The target is a DsrE family protein from bacteria, and the sequence used here may be only one domain of it. The binder is an 88-residue minibinder. All structures and binding effects described here are computed inferences, not laboratory observations.

Target sequence: MCANAELPPFRLSRVPKILVHMTSGPESPTRAALGFLVAKAAVEEGHEVVLFLAGDSVQLLRDSVLDSLVGLGTGSLRESYDAVVASGARIYASGMSSKARGLGEEDLDDKPVELAMPNKLVQLALESDRVLTY

Starting binder sequence: SDREEIVRLIRREFEEEFADFLRILRPDGDLEDFLNADDDDDEDLTEEDREFLDLLRELYQSGLISEDEYILFRRFYKAMRRLERALS

Structure prediction before any mutation:
Amino acid sequence: MCANAELPPFRLSRVPKILVHMTSGPESPTRAALGFLVAKAAVEEGHEVVLFLAGDSVQLLRDSVLDSLVGLGTGSLRESYDAVVASGARIYASGMSSKARGLGEEDLDDKPVELAMPNKLVQLALESDRVLTY
Amino acid sequence: SDREEIVRLIRREFEEEFADFLRILRPDGDLEDFLNADDDDDEDLTEEDREFLDLLRELYQSGLISEDEYILFRRFYKAMRRLERALS
């Protein structure tokens, strides 16, 4: 059952856009893994997906977390992340959240992630057909 | 409505971002200086910054956020941008 699936019908000539707003990190491993898993499922269904990671979820971008995190019934975080990246989905992360937690160039330089402020999250939400929060 | 959903998103995200902003500033205690920069020169604002501030104004004018929330969100947004520039 998809959140917001009952919004009014509209004429589509374009692929639906979905924003996955991530707030859960390694302290909530099942919810964190579900965020990337849902993003993976959405790209597999042909949707355009963008992610915005804020708060503790920015810690998922550390290789040690990506490589080790598994939620209950979710499979590997790394597998879902890799699928999302391979799809070309845009990934944003809060600059404030990243700085506050010590994420730096060694964590981010090899990843297709753009640091942003909260105005970007709002912009992405306004451009999207659905927003899912994890 | 879509506007009410955007307001809820702003409130949630600003709560998270403000907590992280405080973590970056502590133990130094310069919070008031950053928040009191609300009257700083708007010439340093990007087009995206101005669009966001215009949205906050619209939400206030529509009655969806209070005057206190509008002032706080505006001041905090500018403070975050100021800190982001100082750290870059």

The site on the target is built mainly from two helical stretches, Met96 to Arg101 and Pro118 to Glu127, with Met117 beside them and strand residues such as His21, Ser94 and Thr133 nearby. It mixes greasy surface (Met96, Met117, Pro118, Leu121, Val122, Ala125, Leu126) with basic side chains (Lys99, Arg101, Lys120).

In the starting model, the binder's first helix does most of the work. Its Ile6, Leu9 and Ile10 lie against the target's Leu121 to Leu126 stretch, Glu17 hydrogen-bonds to Ser94, and Asp20 forms a salt bridge with Arg101. Helix 3 adds Glu48, paired with Lys120, and Phe52, against Asn119 and Val122. Helix 4 adds Tyr77, Met80 and neighbors near Met96 and Met117. This design is the first reference; each variant below is built on the reference of its moment.

The first variant is Ile10→Tyr + Phe52→Gln, one change on helix 1 and one on helix 3. By the model it is much less likely to bind, and the reference stays. In the reference, Ile10 rests on the target's Val122, and Phe52 covers Val122 and Asn119. The model finds no dependable placement for the variant, so its new contacts cannot be read. A plausible reason is that glutamine, being polar, is a poor substitute for phenylalanine beside Val122, but the tyrosine may be equally at fault.

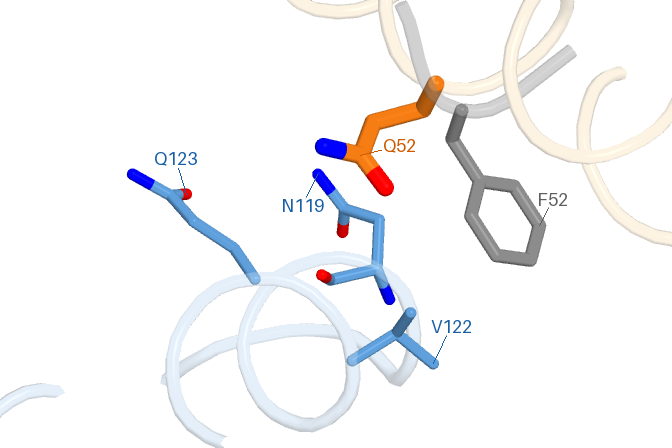
Phe52→Gln on the binder, laid onto the earlier design's pose, near target Asn119, Val122 and Gln123; old side chain gray, new one orange, target residues blue. Each close-up shows one of several predicted models, with close polar atoms joined by dashes; the description keeps to bonds found in a majority of the models.

Next comes Ile24→Ala + Phe52→Tyr. Predicted affinity falls sharply, and the reference is kept. Ile24, near the end of helix 1, sits against the target's Met96, Lys99 and Ala100; Ala24 holds no steady contact there. Tyr52 still covers Asn119 and Val122, as phenylalanine does. Elsewhere, the binder's Phe14 and Glu17 both lose their contact with Pro118. The likelier culprit is alanine, whose side chain is too small to replace isoleucine's greasy surface, though the pair is not separated.

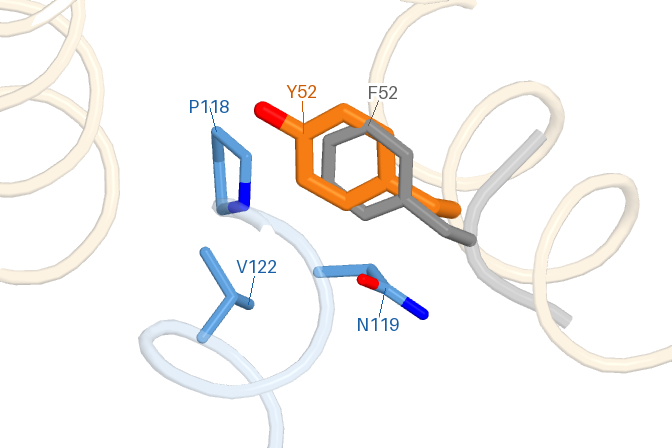
Phe52→Tyr on the binder, with target Pro118, Asn119 and Val122.

The following variant carries Leu9→Val + Leu87→Glu, at helix 1 and near the end of helix 4. It is a much poorer predicted binder, so nothing carries forward. Leu9 touches the target's His21 and Leu121; Val9 keeps Leu121, reaches Ala125 and gives up His21. Glu87 stays against Lys99 and gains a salt bridge with it. Binder residues Glu5, Arg12 and Glu16 also pick up contacts, while Tyr77 loses its hydrogen bond to Asn119. Valine is smaller than leucine and may fill the site less well, but the contacts as a whole do not account for so large a drop. A new salt bridge, evidently, does not guarantee a better prediction.

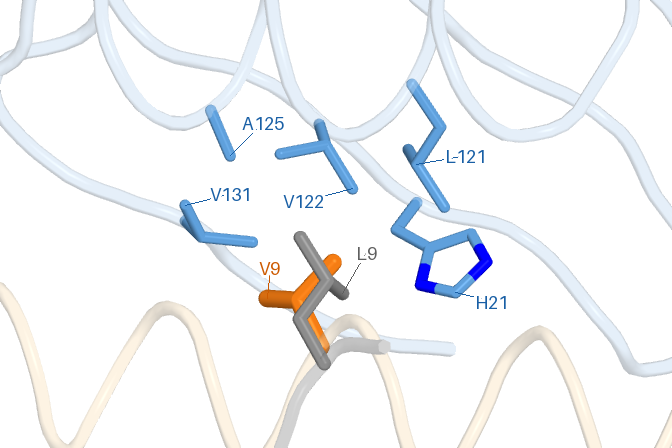
Leu9→Val on the binder, with target His21, Leu121, Val122, Ala125 and Val131.

Now Leu9→Arg + Phe14→Met, both on helix 1. The predicted effect is strongly negative, and the reference is unchanged. Leu9 begins against His21 and Leu121, and Phe14 against Pro118. With both changed, the model no longer gives a trustworthy pose, so neither new side chain can be assigned a contact. Arginine puts a positive charge where a greasy side chain met Leu121, which is a reasonable suspect; this variant alone cannot clear methionine.

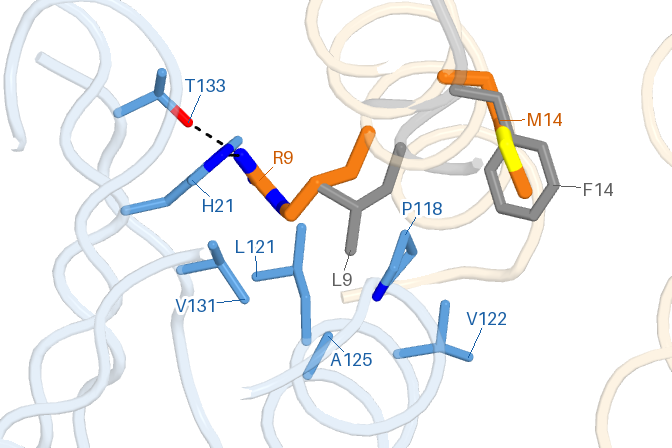
Leu9→Arg and Phe14→Met on the binder, with target His21, Pro118, Leu121, Val122, Ala125, Val131 and Thr133.

Asp2→Arg + Phe14→Met comes next, pairing the start of helix 1 with its middle. This one is more likely to bind, by the model, and it becomes the reference. Asp2 has no steady contact with the target. Arg2 makes side-chain hydrogen bonds to the backbone of the target's Ala125, Leu126 and Ser128, while Met14 keeps the packing on Pro118 that phenylalanine had. The new hydrogen bonds are the obvious candidate for the gain, as an inference, since the contact at position 14 is simply maintained. Phe14→Met was also present in the preceding variant, so the loss there more probably traces to Leu9→Arg, unless Arg2 is hiding a cost here.

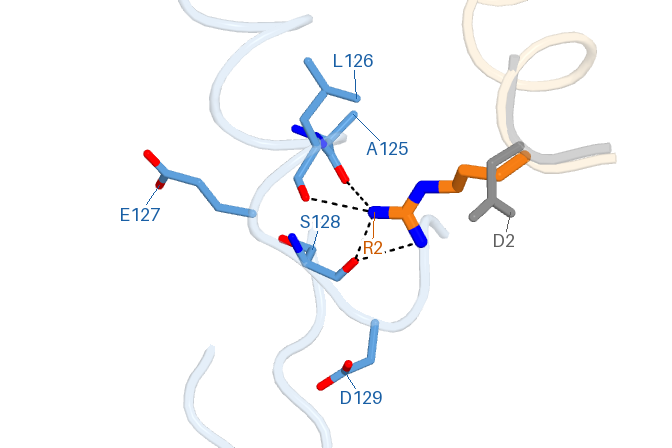
Asp2→Arg on the binder, with target Ala125, Leu126, Glu127, Ser128 and Asp129.

On this new reference, the next variant is Leu55→Gln + Glu84→Gln, on helices 3 and 4. It is a poorer predicted binder, plainly though not drastically, and is set aside. Leu55 makes only marginal contact with Val122 and Leu126, and Gln55 does the same. Glu84 lies at the margin of Met96 and Met117, and so does Gln84. The listed contacts therefore do not explain the drop. Swapping a greasy leucine for a polar glutamine near Val122 and Leu126 may contribute, but that remains a guess.

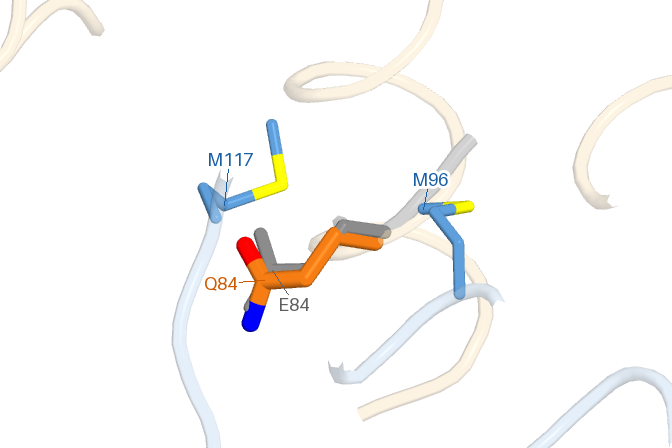
Glu84→Gln on the binder, with target Met96 and Met117.

Glu13→Arg + Asp20→Gln changes two acidic residues of helix 1. Predicted affinity drops by a large margin, and the reference stands. Glu13 hydrogen-bonds to the target's His21 and lies on Pro118 and Leu121. Asp20 is busier: it touches Met96, Ser97 and Ala100, hydrogen-bonds to Ser97 and pairs with Arg101. The variant has no reliable modelled pose. Glutamine has no charge, so it cannot keep the salt bridge with Arg101, and that is one likely reason; the share owed to Arg13 is unknown.

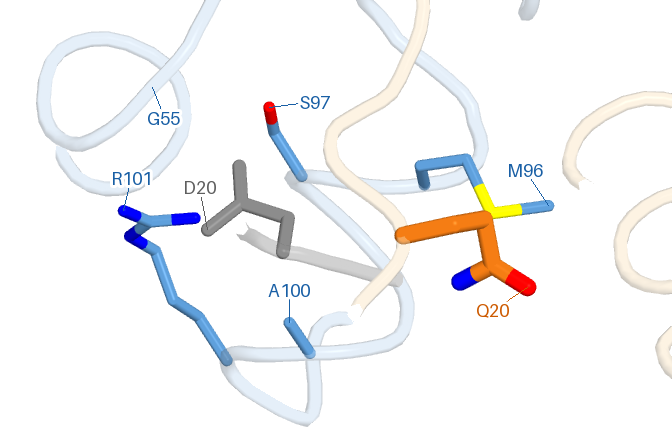
Asp20→Gln on the binder, laid onto the earlier design's pose, with target Gly55, Met96, Ser97, Ala100 and Arg101.

Position 13 is revisited in Glu13→Ala + Glu16→Gln, again on helix 1. By the model this variant is more likely to bind, and it replaces the reference. The reference's Glu13 has its hydrogen bond to His21 and its packing on Pro118 and Leu121; Ala13 merely grazes the last two. Glu16 has no steady contact, whereas Gln16 settles against the target's Gly55. Nearby, the binder's Arg12 loses a hydrogen bond to Thr23. On balance more contact is lost than gained, so the contacts do not explain the improvement. They do suggest that the hydrogen bond from Glu13 is dispensable in the model. Credit belongs to the pair.

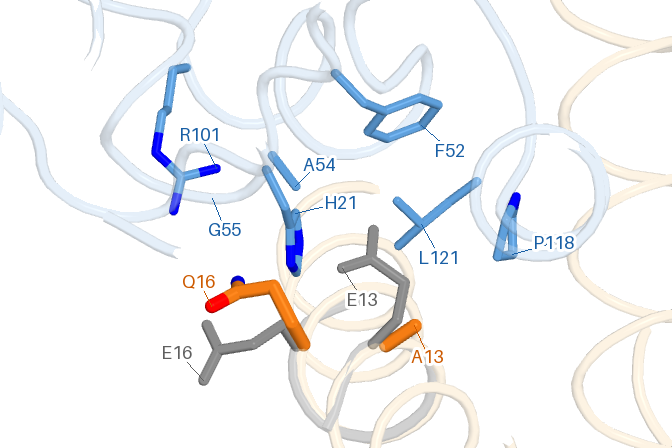
Glu13→Ala and Glu16→Gln on the binder, with target His21, Phe52, Ala54, Gly55, Arg101, Pro118 and Leu121.

The next variant, Ile24→Val + Glu48→Asp, trims one side chain on helix 1 and one on helix 3. Predicted affinity hardly moves, and the reference is retained. Val24 keeps all three of isoleucine's neighbors: Met96, Lys99 and Ala100. Asp48 loses the salt bridge that Glu48 makes with Lys120 and only brushes Asn119. Binder Glu84 also loses its contact with Met117. Valine is still greasy, which probably explains why position 24 copes, where the earlier variant with alanine did not. The salt bridge to Lys120 seems to be worth little here, unless the two changes offset each other.

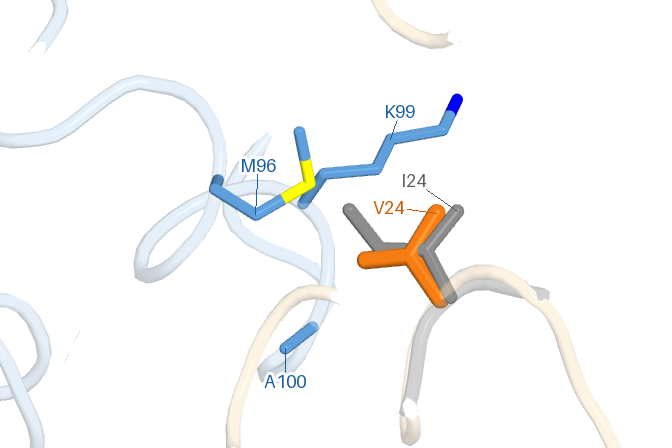
Ile24→Val on the binder, with target Met96, Lys99 and Ala100.

Asp20→Ile + Arg23→Val replaces two charged residues of helix 1 with greasy ones. The variant is far less likely to bind, by the model, and is not carried forward. Ile20 still lies on Met96, Ser97 and Ala100, but the hydrogen bond to Ser97 and the salt bridge with Arg101 are gone. Arg23 sits near Arg101, an unfavorable meeting of like charges; Val23 removes that clash but finds no steady contact. Met14, Gln16 and Phe21 each lose a contact, while Met80 gains Pro118. The probable reason is the missing negative charge opposite Arg101, since the packing at position 20 survives.

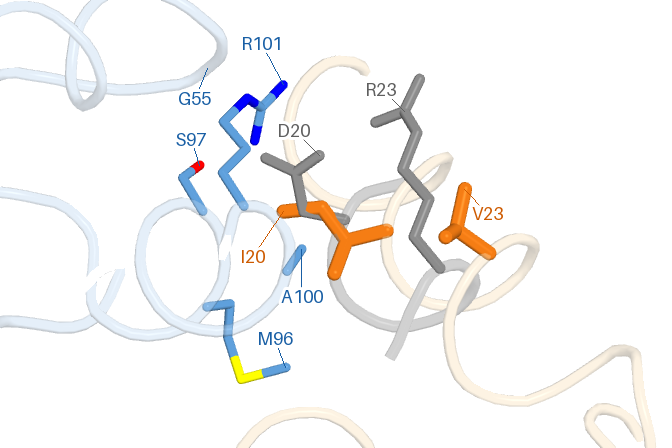
Asp20→Ile and Arg23→Val on the binder, with target Gly55, Met96, Ser97, Ala100 and Arg101.

Glu17→Met + Met80→Trp puts larger greasy surface on helices 1 and 4. It is a much poorer predicted binder, leaving the reference as it was. Glu17 hydrogen-bonds to the target's Ser94 and lies on Pro118; Met17 keeps Pro118 and adds Met96, but loses the hydrogen bond. Trp80 touches Met96 and Met117, just as Met80 does. Leu9 and Arg23 each gain a contact, while Met14 and Phe21 each lose one. Methionine's nonpolar side chain cannot replace the hydrogen bond to Ser94, which may matter; tryptophan's bulk is another possible problem.

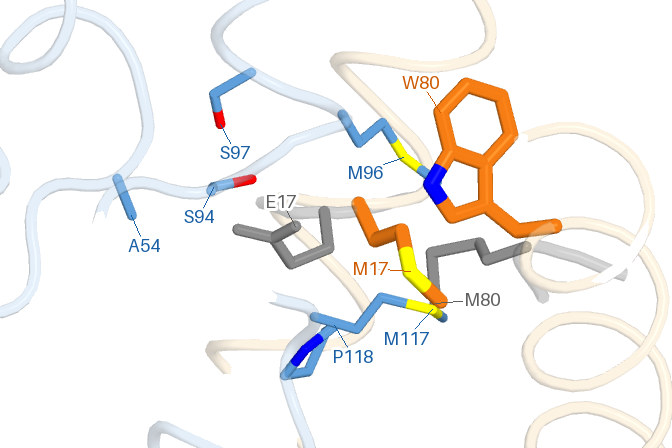
Glu17→Met and Met80→Trp on the binder, with target Ala54, Ser94, Met96, Ser97, Met117 and Pro118.

Another pair at the same two helices is Glu17→Arg + Tyr77→His. The predicted effect is negative and large, so the reference holds. Glu17 supplies the hydrogen bond to Ser94 and packing on Pro118, while Tyr77 lies on Met117 and Asn119 and hydrogen-bonds to Asn119. No dependable pose emerges for the variant, so what Arg17 and His77 do is unknown. Arginine reverses the charge at position 17, a likely source of trouble, but histidine also replaces a larger aromatic side chain.

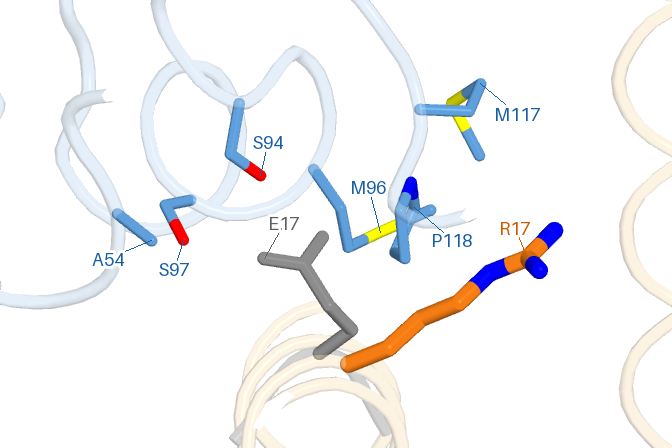
Glu17→Arg on the binder, with target Ala54, Ser94, Met96, Ser97, Met117 and Pro118.

In Glu48→Asp + Glu84→Met, the helix 3 change seen earlier is joined by one on helix 4. The variant is about as likely to bind as the reference, by the model, and the reference is kept. Asp48 again gives up the salt bridge with Lys120 and skims Asn119. Glu84 touches Met117; Met84 moves its contact to Gly95 and Met96. Met80 gains Pro118 as Met14 loses it. Methionine suits the greasy Met96, yet this brings no visible predicted gain.

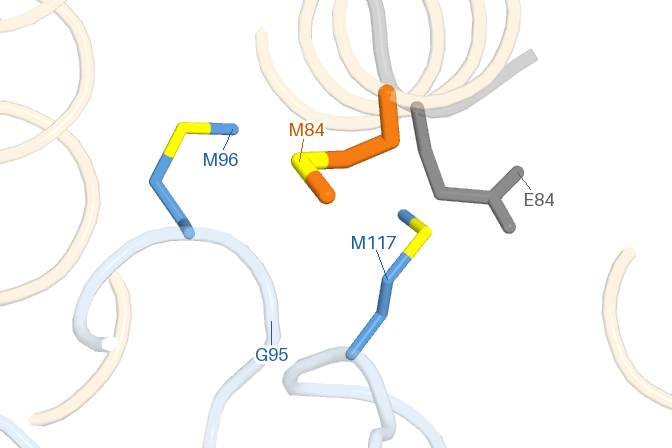
Glu84→Met on the binder, with target Gly95, Met96 and Met117.

Tyr77→Phe + Met80→Leu makes two conservative changes on helix 4. Predicted affinity is essentially level, and neither change is adopted. Phe77 stays on Met117 and Asn119 but loses the hydrogen bond to Asn119, as phenylalanine lacks tyrosine's hydroxyl. Leu80 keeps Met96 and Met117 and adds Pro118. Met14 and Phe21 lose their contacts with Pro118 and Met96. The likely lesson is that the aromatic ring at position 77 counts for more than its hydrogen bond.

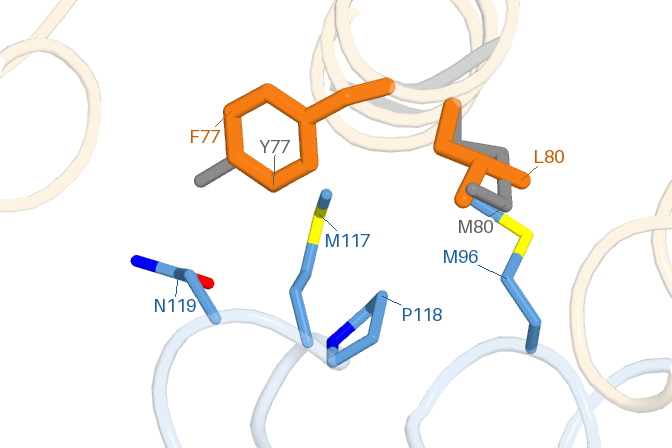
Tyr77→Phe and Met80→Leu on the binder, with target Met96, Met117, Pro118 and Asn119.

Ile24→Val + Met80→Leu combines two changes already met in other company. By the model, it is neither a better nor a poorer binder to any clear degree, and the reference remains. Val24 again holds Met96, Lys99 and Ala100. Leu80 again covers Met96, Met117 and Pro118, while Met14 lets go of Pro118. Each replacement is greasy like the original, which probably explains the small effect.

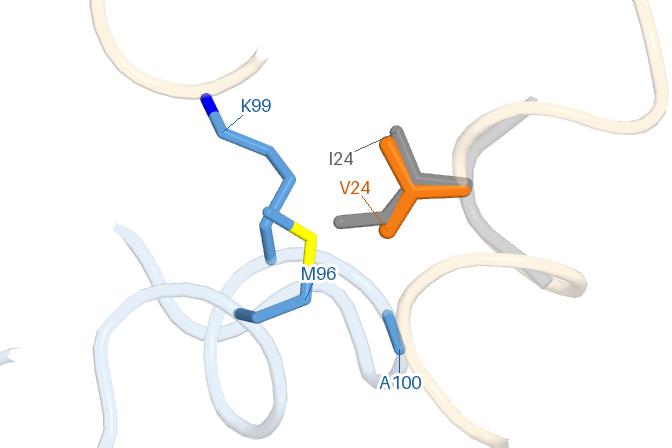
Ile24→Val on the binder, with target Met96, Lys99 and Ala100.

With Arg12→Gln + Ile24→Val, both changes fall on helix 1. The prediction barely shifts, and the reference is not replaced. Arg12 hydrogen-bonds to the target's Thr133; Gln12 only skims His21, Thr23 and Thr133. Val24 keeps its usual three neighbors. Met14 loses Pro118, and both Met80 and Glu84 lose Met117. Since so little follows, the hydrogen bond to Thr133 appears to be a minor contributor in the model.

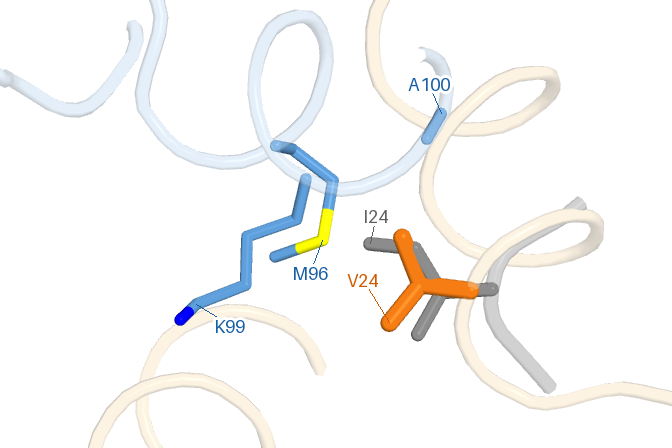
Ile24→Val on the binder, with target Met96, Lys99 and Ala100.

Glu48→Phe + Tyr77→Gly changes helix 3 and helix 4 together. Predicted affinity falls steeply, and the variant is dropped. Glu48 pairs with Lys120, and Tyr77 covers Met117 and Asn119. The model cannot place this variant with confidence. Losing the salt bridge alone is an unlikely cause, because Glu48→Asp loses it at little predicted cost. Glycine removes the whole aromatic side chain at position 77, a more likely reason, though a bulky phenylalanine at position 48 could also do harm.

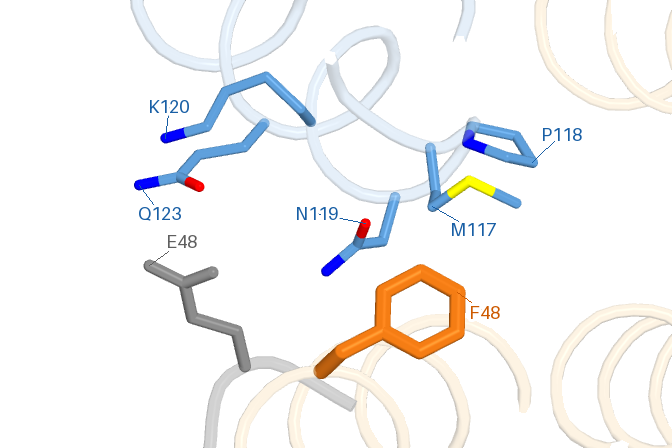
Glu48→Phe on the binder, with target Met117, Pro118, Asn119, Lys120 and Gln123.

Glu17→Phe + Phe52→Met changes helices 1 and 3. It is much less likely to bind, by the model, and the reference does not change. Phe17 lies on Met96, Met117 and Pro118, more greasy contact than glutamate has, but without the hydrogen bond to Ser94. Met52 keeps Val122 and loses Asn119. Arg12 and Met80 gain contacts, whereas Met14 loses Pro118 and Tyr77 loses both Met117 and its hydrogen bond to Asn119. As with methionine at position 17, added packing does not make up for the lost polar contact, if that is indeed the cause; Phe52→Met may share the blame.

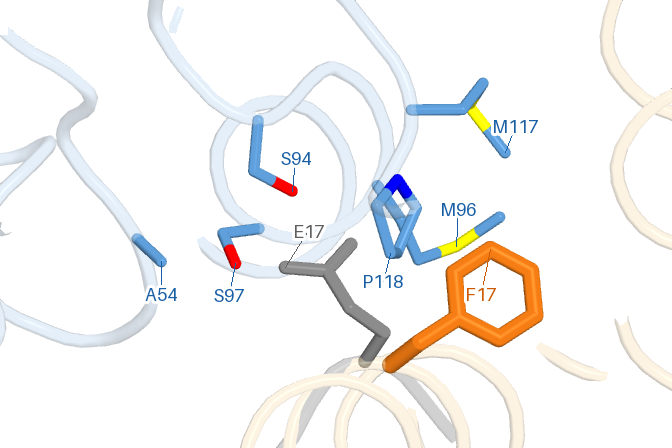
Glu17→Phe on the binder, with target Ala54, Ser94, Met96, Ser97, Met117 and Pro118.

Glu48→Asp + Met80→Leu pairs two changes seen before. Predicted affinity is practically unaltered, and the reference stays in place. Asp48 loses the salt bridge with Lys120 once more. Leu80 keeps Met96 and exchanges Met117 for Pro118. Arg23 gains contact with Ala100, and Met14 loses Pro118. Leucine and methionine are both greasy, so their near-equivalence here is unsurprising.

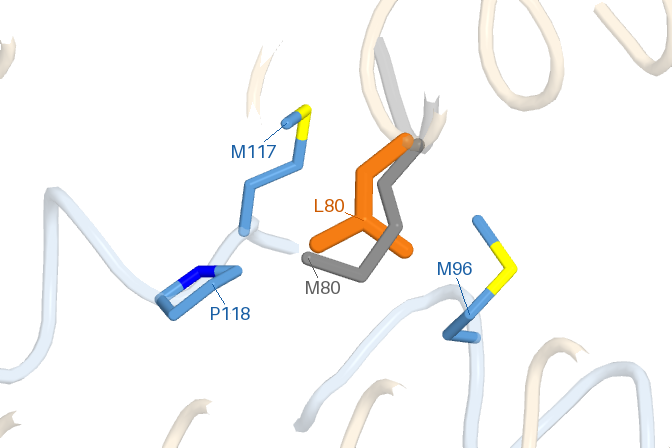
Met80→Leu on the binder, with target Met96, Met117 and Pro118.

That is the last variant. The best predicted design is the reference set by Glu13→Ala + Glu16→Gln, which also carries Asp2→Arg + Phe14→Met. By the model, it is more likely to bind than the starting design.

Final binder sequence: SRREEIVRLIRRAMEQEFADFLRILRPDGDLEDFLNADDDDDEDLTEEDREFLDLLRELYQSGLISEDEYILFRRFYKAMRRLERALS

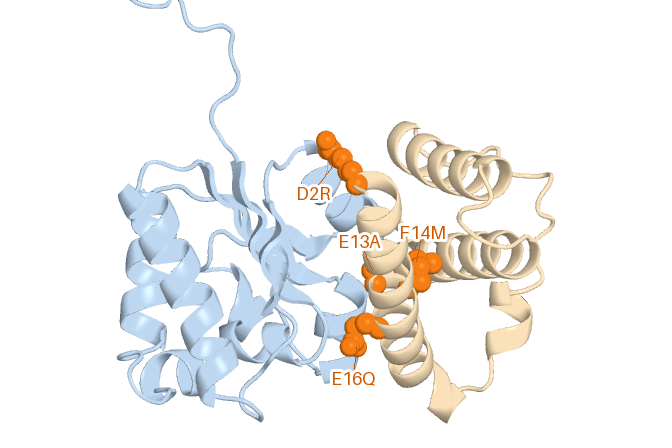
The whole final complex, with the target in pale blue, the binder in pale orange, and the side chains that differ from the start as orange spheres.

Taken together, the predictions favor a binder whose first helix carries most of the interface. At its start, Arg2 can hydrogen-bond to the backbone around Ala125 to Ser128. Position 9 appears to want leucine: valine and arginine both appear in much poorer variants, the arginine one being the clearer case. Position 24 needs a greasy side chain of fair size against Met96, Lys99 and Ala100; valine serves, while alanine is doubtful.

The acidic residues are not interchangeable. Asp20, facing Arg101 and Ser97, is best kept acidic, since both variants that neutralize it fare far worse. Glu17, beside Ser94 and Pro118, is also best kept: methionine, arginine and phenylalanine all coincide with large predicted losses. Every one of these variants carries a second change, so the evidence is consistent rather than conclusive. Glu13, by contrast, can become alanine alongside Glu16→Gln, and Glu48 can shorten to aspartate with little predicted effect.

On the other helices, the predictions favor phenylalanine at position 52 against Asn119 and Val122, although each test of it had a partner change. Position 77 wants an aromatic ring over Met117 and Asn119; phenylalanine is tolerated, while the variants with histidine and glycine fare badly. Position 80 accepts methionine or leucine near Met96, with tryptophan a risk. What to avoid, on this evidence, is giving up the negative charge opposite Arg101, trading the contact with Ser94 for extra greasy surface, or assuming that any added contact or salt bridge will raise predicted affinity.